# Binder substitutions against 16S rRNA aminocarboxypropyltransferase

The binder covers a surface made mostly of loops, along with the end of a helix near the C-terminus. The target is 16S rRNA aminocarboxypropyltransferase from Euryarchaeota, possibly just one domain of it.

Target sequence: MELHVRYEGDDDPEKCTARKLARFGLAELHRSTPATPPGIVLNPFAERALSPADADAERLIALDCSWETAQEEAFDLDGPQRSLPFLVAGNPVNYGTPFQLNTVEAFAGALWILGESAQAEEILSKFRWGETFLDLNAEPLRRYADCADSAEVLDVQDDYLVD

Starting binder: SIEELLRILAPRARTPEQAEKVLEKYFKPKIKEYFKKHPDELKKFKKKYRNNPRMRRVLNIVERIVRQ

The predicted pose of the binder on its target:
């Protein structure tokens, strides 16, 4: 599956994981919305959760901008809009916090749900905390990947939102 | 921003109990710190989202957390 990042601003902190993926040829960076190809847009504001029903997609698109400027309007990218269900960040900045995934974690979670677990492991292998992300989310990712559609993904998510 | 965080959480917490548990368990210090620095913004958010039931639920919980 092709991984594409709409990247905002050249002066972002050196914590941008998308640039590391691009250096390894695992993702492509785009500085403009018109240059970004159409695909499934990973949008945390989207009401429809990503699910295995989306598995025929050719591309995943992420927005990577400074933490202080990410607004809902910035996700005006071409394609179906999908949010990730409950997953816990393994990266050191947001460790243990639900929903606040970095770009690599978002791609890995999405790839796993879409049945591309080998690719998810490959991109995570470039980071010290990559194995931690999978360990923290092993059960929910397995269950989400077994769902038929977004409604089932949200039903599984409910188990993690109560306890 | 805190507004964006709350908007992300609102559709995912389908019951008041889920919303309360997520906000209290994972985000209570962040919520209290933000609204200590921005005391007028909670009232602004409640007005902005008055016609959004899920955001209204979340903001009532936030208000309770801030008062603790």
């Amino acid at each position: 599956m092709e991984l594409h990042v709409r990247y905002e601003g050249d002066d972002d902190p050196e914590k941008c994981t998308a640039r590391k993926l691009a250096r390894f040829g695992l993702a492509e960076l785009h500085r403009s919305t018109p240059a970004t190809p159409p695909g499934i847009v990973l949008n945390p504001f989207a009401e429809r959760a990503l699910s295995p029903a989306d598995a025929d997609a050719e591309r995943l698109i992420a927005l990577d901008c400074s933490w202080e400027t990410a607004q809902e309007e910035a996700f005006d990218l071409d394609g179906p809009q999908r949010s990730l269900p409950f997953l816990v960040a393994g990266n050191p900045v947001n460790y243990g916090t639900p929903f606040q995934l970095n770009t690599v974690e978002a791609f890995a979670g999405a790839l796993w749900i879409l049945g591309e677990s080998a690719q998810a492991e490959e991109i995570l292998s470039k980071f010290r905390w990559g194995e931690t992300f999978l360990d923290l989310n092993a059960e929910p990712l397995r269950r989400y990947a077994d769902c038929a559609d977004s409604a089932e993904v949200l039903d599984v998510q409910d188990d993690y939102l109560v306890d | 921003s805190i507004e964006e965080l709350l908007r992300i959480l609102a559709p995912r917490a389908r019951t008041p109990e889920q919303a309360e548990k997520v906000l209290e368990k994972y985000f209570k210090p962040k919520i209290k710190e933000y609204f200590k620095k921005h005391p007028d913004e909670l009232k602004k958010f409640k007005k902005k989202y008055r016609n959004n039931p899920r955001m209204r639920r979340v903001l009532n919980i936030v208000e309770r957390i801030v008062r603790q």

All structures and binding effects here come from computation, with nothing measured. Each mutant is made from and compared with the incumbent, the best design so far, which stays unless a replacement is noted. Substitutions are always in the binder.

## Y26→F and F27→K

Problem: In helix 2, Y26 rests on target P98, and F27 on target T97 and P98. What do phenylalanine and lysine do here?

Solution: Predicted binding is weaker, with no reliable pose. Losing a hydroxyl or trading a ring for a charge could be responsible.

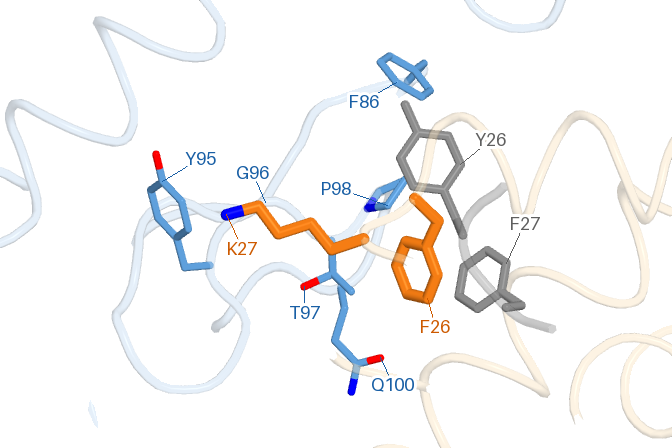
Y26→F and F27→K near target T97 and P98, with old side chains gray, new ones orange and target residues blue. Each close-up shows one of several predicted models, with close polar atoms joined by dashes; the text goes by what most predictions agree on, which may be fewer bonds.

## R12→Y

Problem: R12, in helix 1, hydrogen-bonds to the backbone of target P44 and lies against target F99. Can tyrosine stand in?

Solution: The mutant is a poorer predicted binder. Its placement is uncertain, but a rigid phenol may be unable to reach that backbone as arginine does.

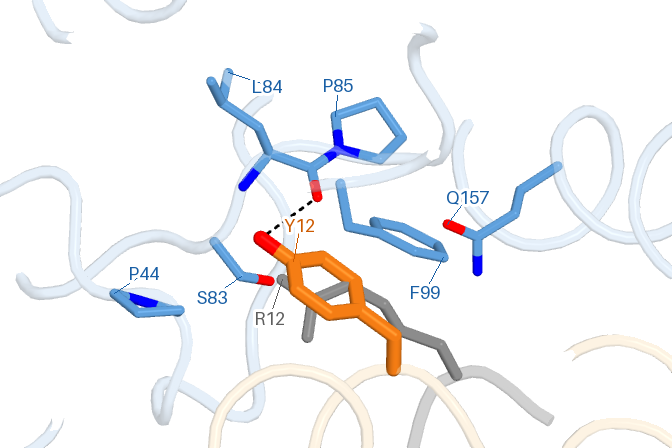
R12→Y near target P44 and F99.

## E4→W and R12→L

Problem: E4, in helix 1, touches target F45, while R12 meets target P44 and F99. How do two hydrophobic replacements fare?

Solution: Predicted binding weakens, and the pose is unresolved. Leucine's side chain cannot hydrogen-bond, though tryptophan's effect cannot be separated out.

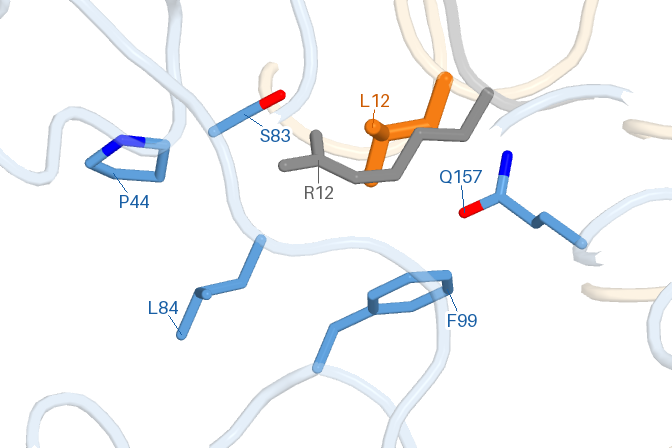
R12→L near target P44 and F99.

## F27→L

Problem: F27 covers target T97 and P98. Does its ring matter?

Solution: Predicted binding is about the same. Leucine may supply enough nonpolar surface, but without a trustworthy pose this is tentative.

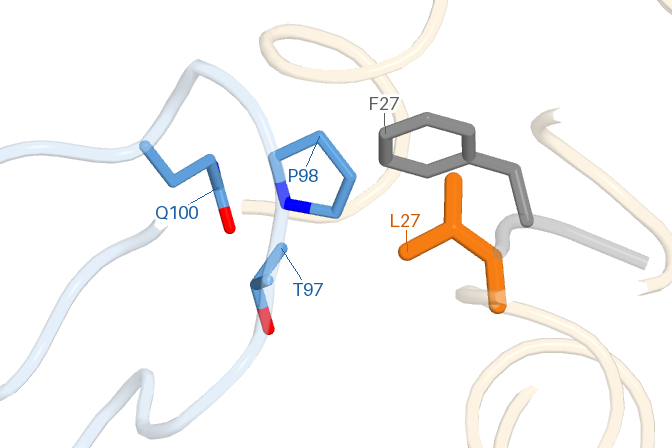
F27→L near target T97 and P98.

## K25→R

Problem: K25, in helix 2, only grazes target D163. What does arginine change?

Solution: Predicted binding hardly moves. Arginine keeps the charge and the glancing contact, suggesting a peripheral position.

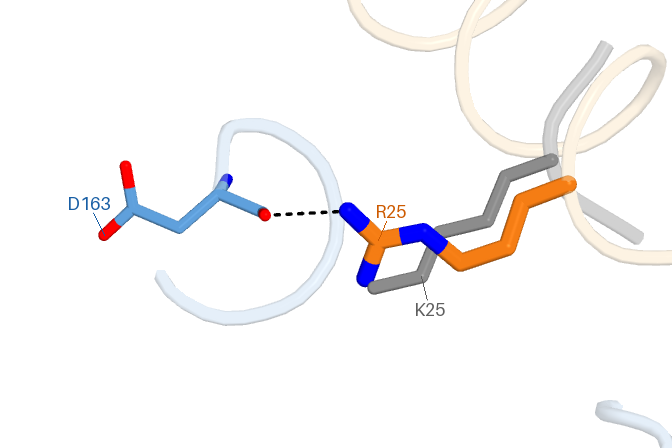
K25→R near target D163.

## K21→R

Problem: K21, in helix 2, leans on target V162 and hydrogen-bonds to its backbone. How does arginine compare?

Solution: It is an equally good predicted binder. R21 keeps the packing but loses the hydrogen bond, which apparently contributes little.

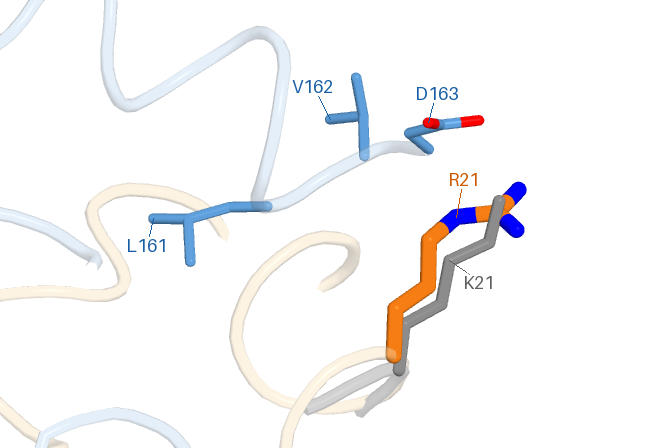
K21→R near target L161, V162 and D163.

## E4→F

Problem: E4 lies against target F45. What happens with phenylalanine there?

Solution: Predicted binding is stronger, and this mutant becomes the incumbent. F4 contacts both target F45 and W67, an aromatic pair that probably suits a ring better than a carboxylate. Binder K21 also shifts its packing from target V162 to D163.

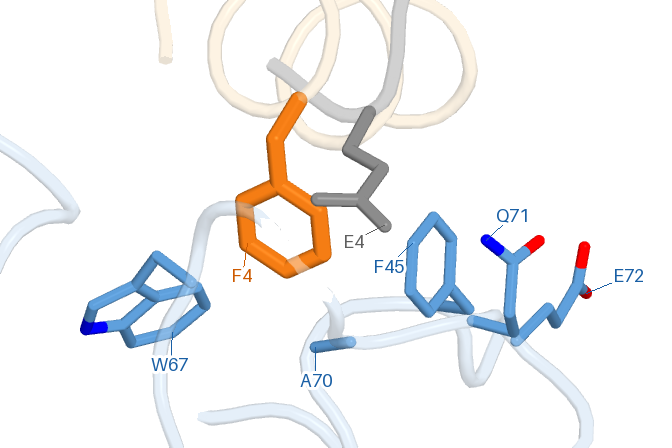
E4→F near target F45 and W67.

## R12→H

Problem: R12 now packs against target P44 and F99, still bonding to the P44 backbone. Can histidine do the job?

Solution: The result is a poorer predicted binder with no dependable pose. In these surroundings, the shorter side chain may not replace arginine's contacts.

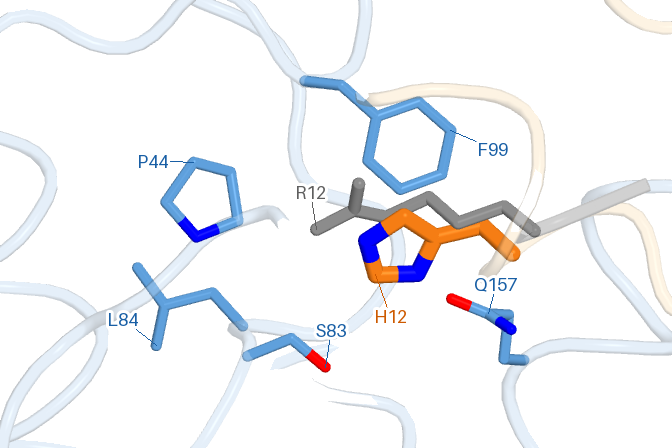
R12→H near target P44, F99 and Q157.

## R12→Q

Problem: Glutamine is flexible and can donate hydrogen bonds. Can it take over R12's contacts with target P44 and F99?

Solution: Predicted binding is weaker, and the placement is unclear. Having a donor seems insufficient, so reach or geometry may matter.

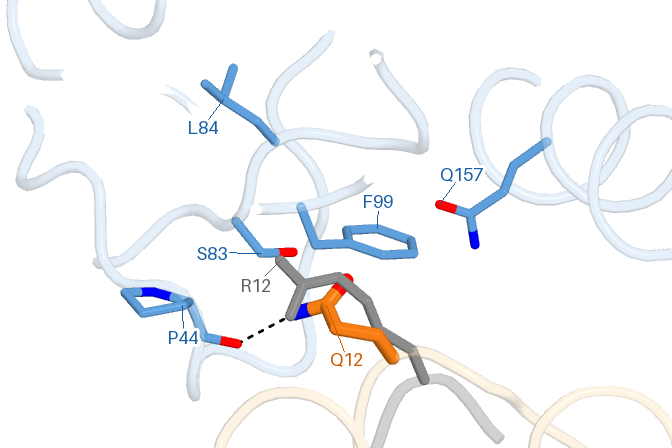
R12→Q near target P44 and F99.

## L5→Y and R12→H

Problem: L5, in helix 1, sits against target Q100, and R12 against target P44 and F99. What does this pair do?

Solution: Predicted binding falls, with no settled pose. R12→H is unfavorable by itself, so tyrosine's contribution is unknown.

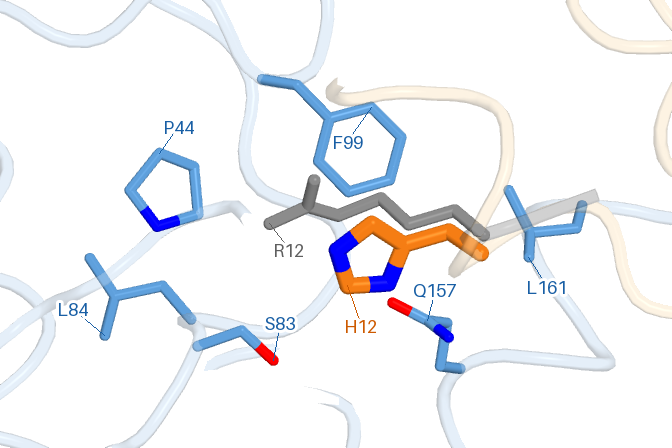
R12→H near target P44, F99 and L161.

## F4→H and Y26→N

Problem: F4 contacts target F45 and W67, while Y26 contacts target F86 and P98. How do smaller polar residues fare?

Solution: This is a much poorer predicted binder, lacking a credible pose. Both substitutions remove nonpolar surface, and either or both could account for the loss.

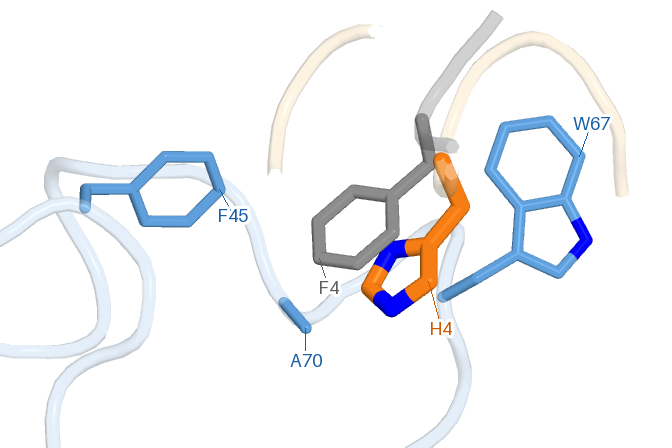
F4→H near target F45, W67 and A70.

## R12→H and A13→L

Problem: R12 engages target P44 and F99, while A13, in the following loop, has no lasting target contact. What happens when both change?

Solution: Predicted binding is stronger, and the incumbent takes both substitutions. H12 packs against target F99 and hydrogen-bonds to target Q157, L13 brushes target L161, and binder K21 regains target V162.

Because R12→H alone weakens predicted binding, A13→L makes the difference in this background. Its faint contact hardly explains that, but leucine might help position the loop and H12.

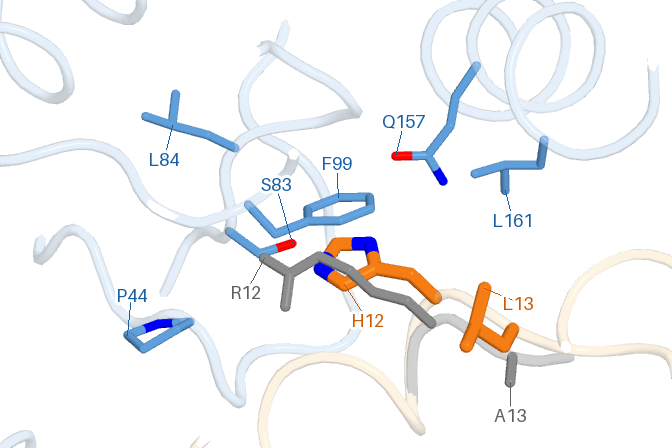
R12→H and A13→L near target F99, Q157 and L161.

## L5→H and Y26→E

Problem: L5 touches target Q100, and Y26 touches target F86 and P98. What do histidine and glutamate bring?

Solution: Predicted binding is far weaker, and no pose is convincing. A carboxylate probably suits the nonpolar F86 and P98 poorly, although H5 may share the blame.

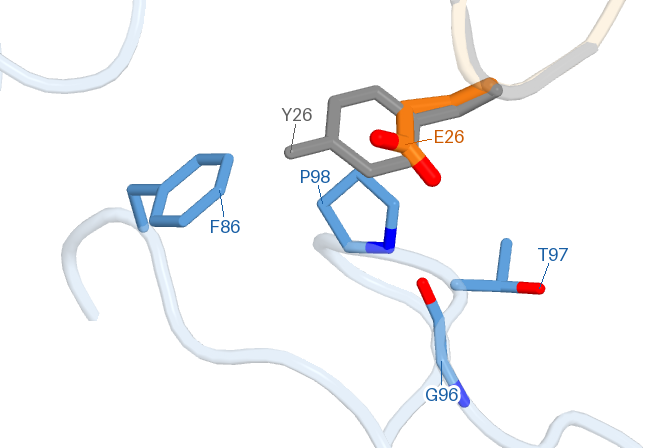
Y26→E laid onto the earlier design's pose, near target F86 and P98.

## L9→F

Problem: L9, in helix 1, packs against target F99. How does a ring compare?

Solution: Predicted binding drops sharply. No reliable pose shows why, but phenylalanine may be too bulky for leucine's space.

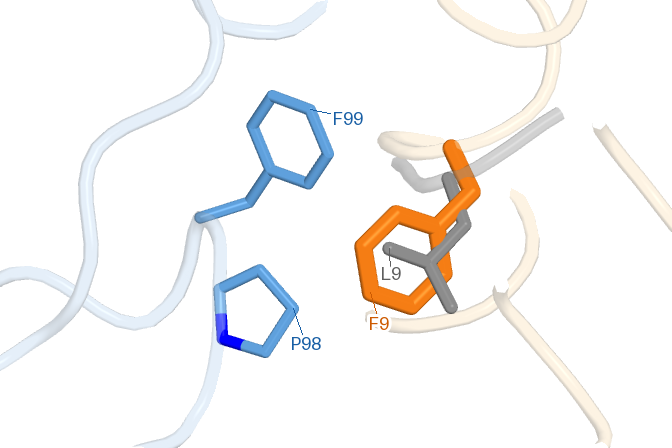
L9→F near target P98 and F99.

## K21→Y

Problem: K21 now runs along target L161, V162 and D163, hydrogen-bonding to the D163 backbone. What does tyrosine do?

Solution: The mutant is a better predicted binder and becomes the incumbent. Y21 keeps the same neighbors without the hydrogen bond. Since arginine brought no gain, the broad ring probably helps by covering the nonpolar L161 and V162.

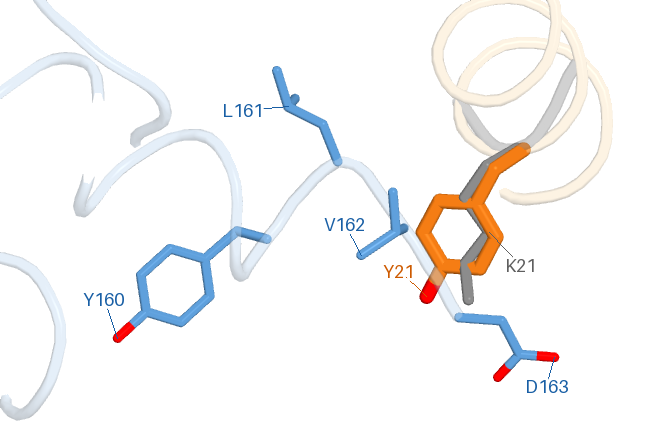
K21→Y near target L161, V162 and D163.

## F4→Y

Problem: F4 currently touches target F45, W67 and A70. Does adding a hydroxyl matter?

Solution: Predicted binding is essentially unchanged. Y4 keeps target F45 and A70 but loses W67, suggesting some freedom in how this position packs.

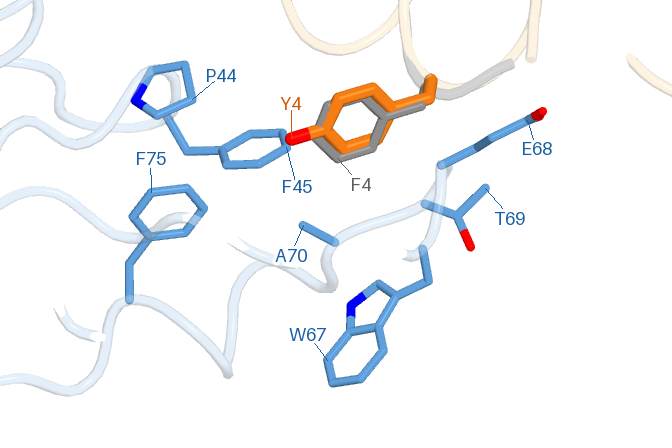
F4→Y near target F45, W67 and A70.

## P11→H

Problem: P11, in helix 1, makes no persistent contact with the target. What follows from placing histidine here?

Solution: Predicted binding strengthens, giving a new incumbent. H11 hydrogen-bonds to the backbone of target F45 and A46 and packs against target F45 and E47. Binder H12 gains a bond to the target's P44 backbone, and binder L13 settles onto target L161. The polar ring likely suits this loop's exposed backbone, and removing proline may also relax the helix.

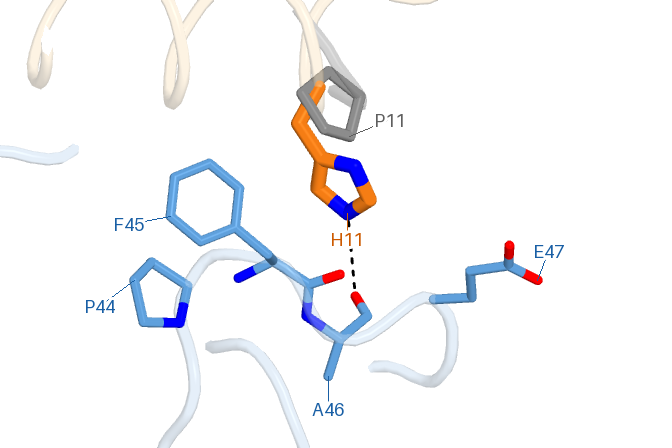
P11→H near target P44, F45, A46 and E47.

## H11→M and H12→L

Problem: H11 bonds to the backbone of target F45 and A46, while H12 bonds to that of target P44 and touches target F99. Can nonpolar side chains serve instead?

Solution: They give a poorer predicted binder. M11 still touches target F45 and L12 still touches target F99, but the backbone bonds disappear, as does binder R14's salt bridge with target D158. Packing alone seems insufficient, though the two substitutions cannot be weighed separately.

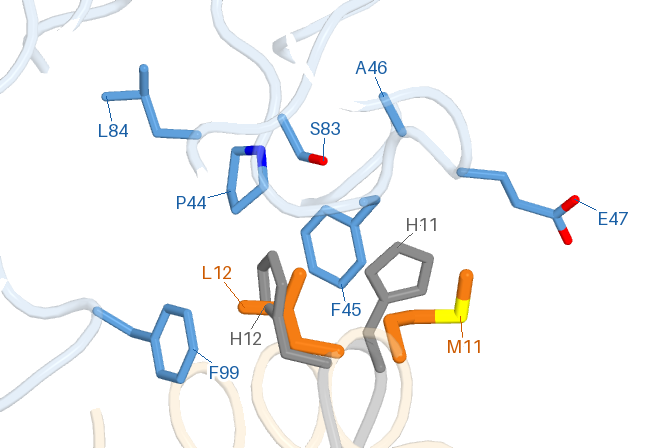
H11→M and H12→L near target P44, F45, A46 and F99.

## F4→N

Problem: F4 rests on target F45 and W67. How does asparagine compare?

Solution: Predicted binding stays about level. N4 loses target F45 but packs against and hydrogen-bonds to target W67. That bond may offset the lost packing, so a ring is apparently optional.

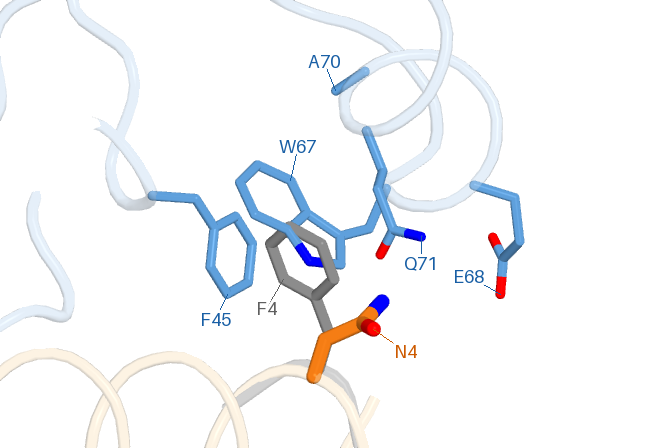
F4→N near target F45 and W67.

## The resulting design

The overall best carries E4→F, P11→H, R12→H, A13→L and K21→Y. It is a far better predicted binder than the start, and its interface is modelled with confidence.

Final binder: SIEFLLRILAHHLRTPEQAEYVLEKYFKPKIKEYFKKHPDELKKFKKKYRNNPRMRRVLNIVERIVRQ

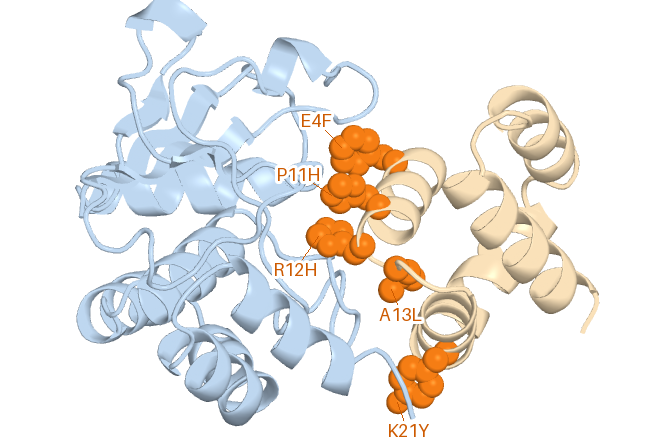
The whole final complex, with the target pale blue, the binder pale orange and side chains that differ from the start as orange spheres.

## What this target wants

Along the target's P44–E47 loop, the predictions favor side chains that both pack and hydrogen-bond to the backbone, as binder H11 and H12 do. Histidine at 12 is favored only alongside L13, and without that neighbor arginine is preferred. Beside target F45 and W67, binder position 4 does better with phenylalanine than glutamate, with tyrosine and asparagine comparable to phenylalanine.

At the target's C-terminal end, the predictions favor tyrosine at binder position 21 over lysine, with binder L13 and V22 also covering target L161. Binder R14 and Q18 supply polar partners for target D158, though neither is varied here.

The remaining interface includes binder R7 and I8 on target F45, L5 on target Q100, L9 on target F99, and Y26 and F27 around target P98. The predictions favor keeping leucine at 9 and avoiding phenylalanine there. From paired substitutions only, they also caution against making both 11 and 12 nonpolar, and against replacing Y26 with a small polar or acidic residue.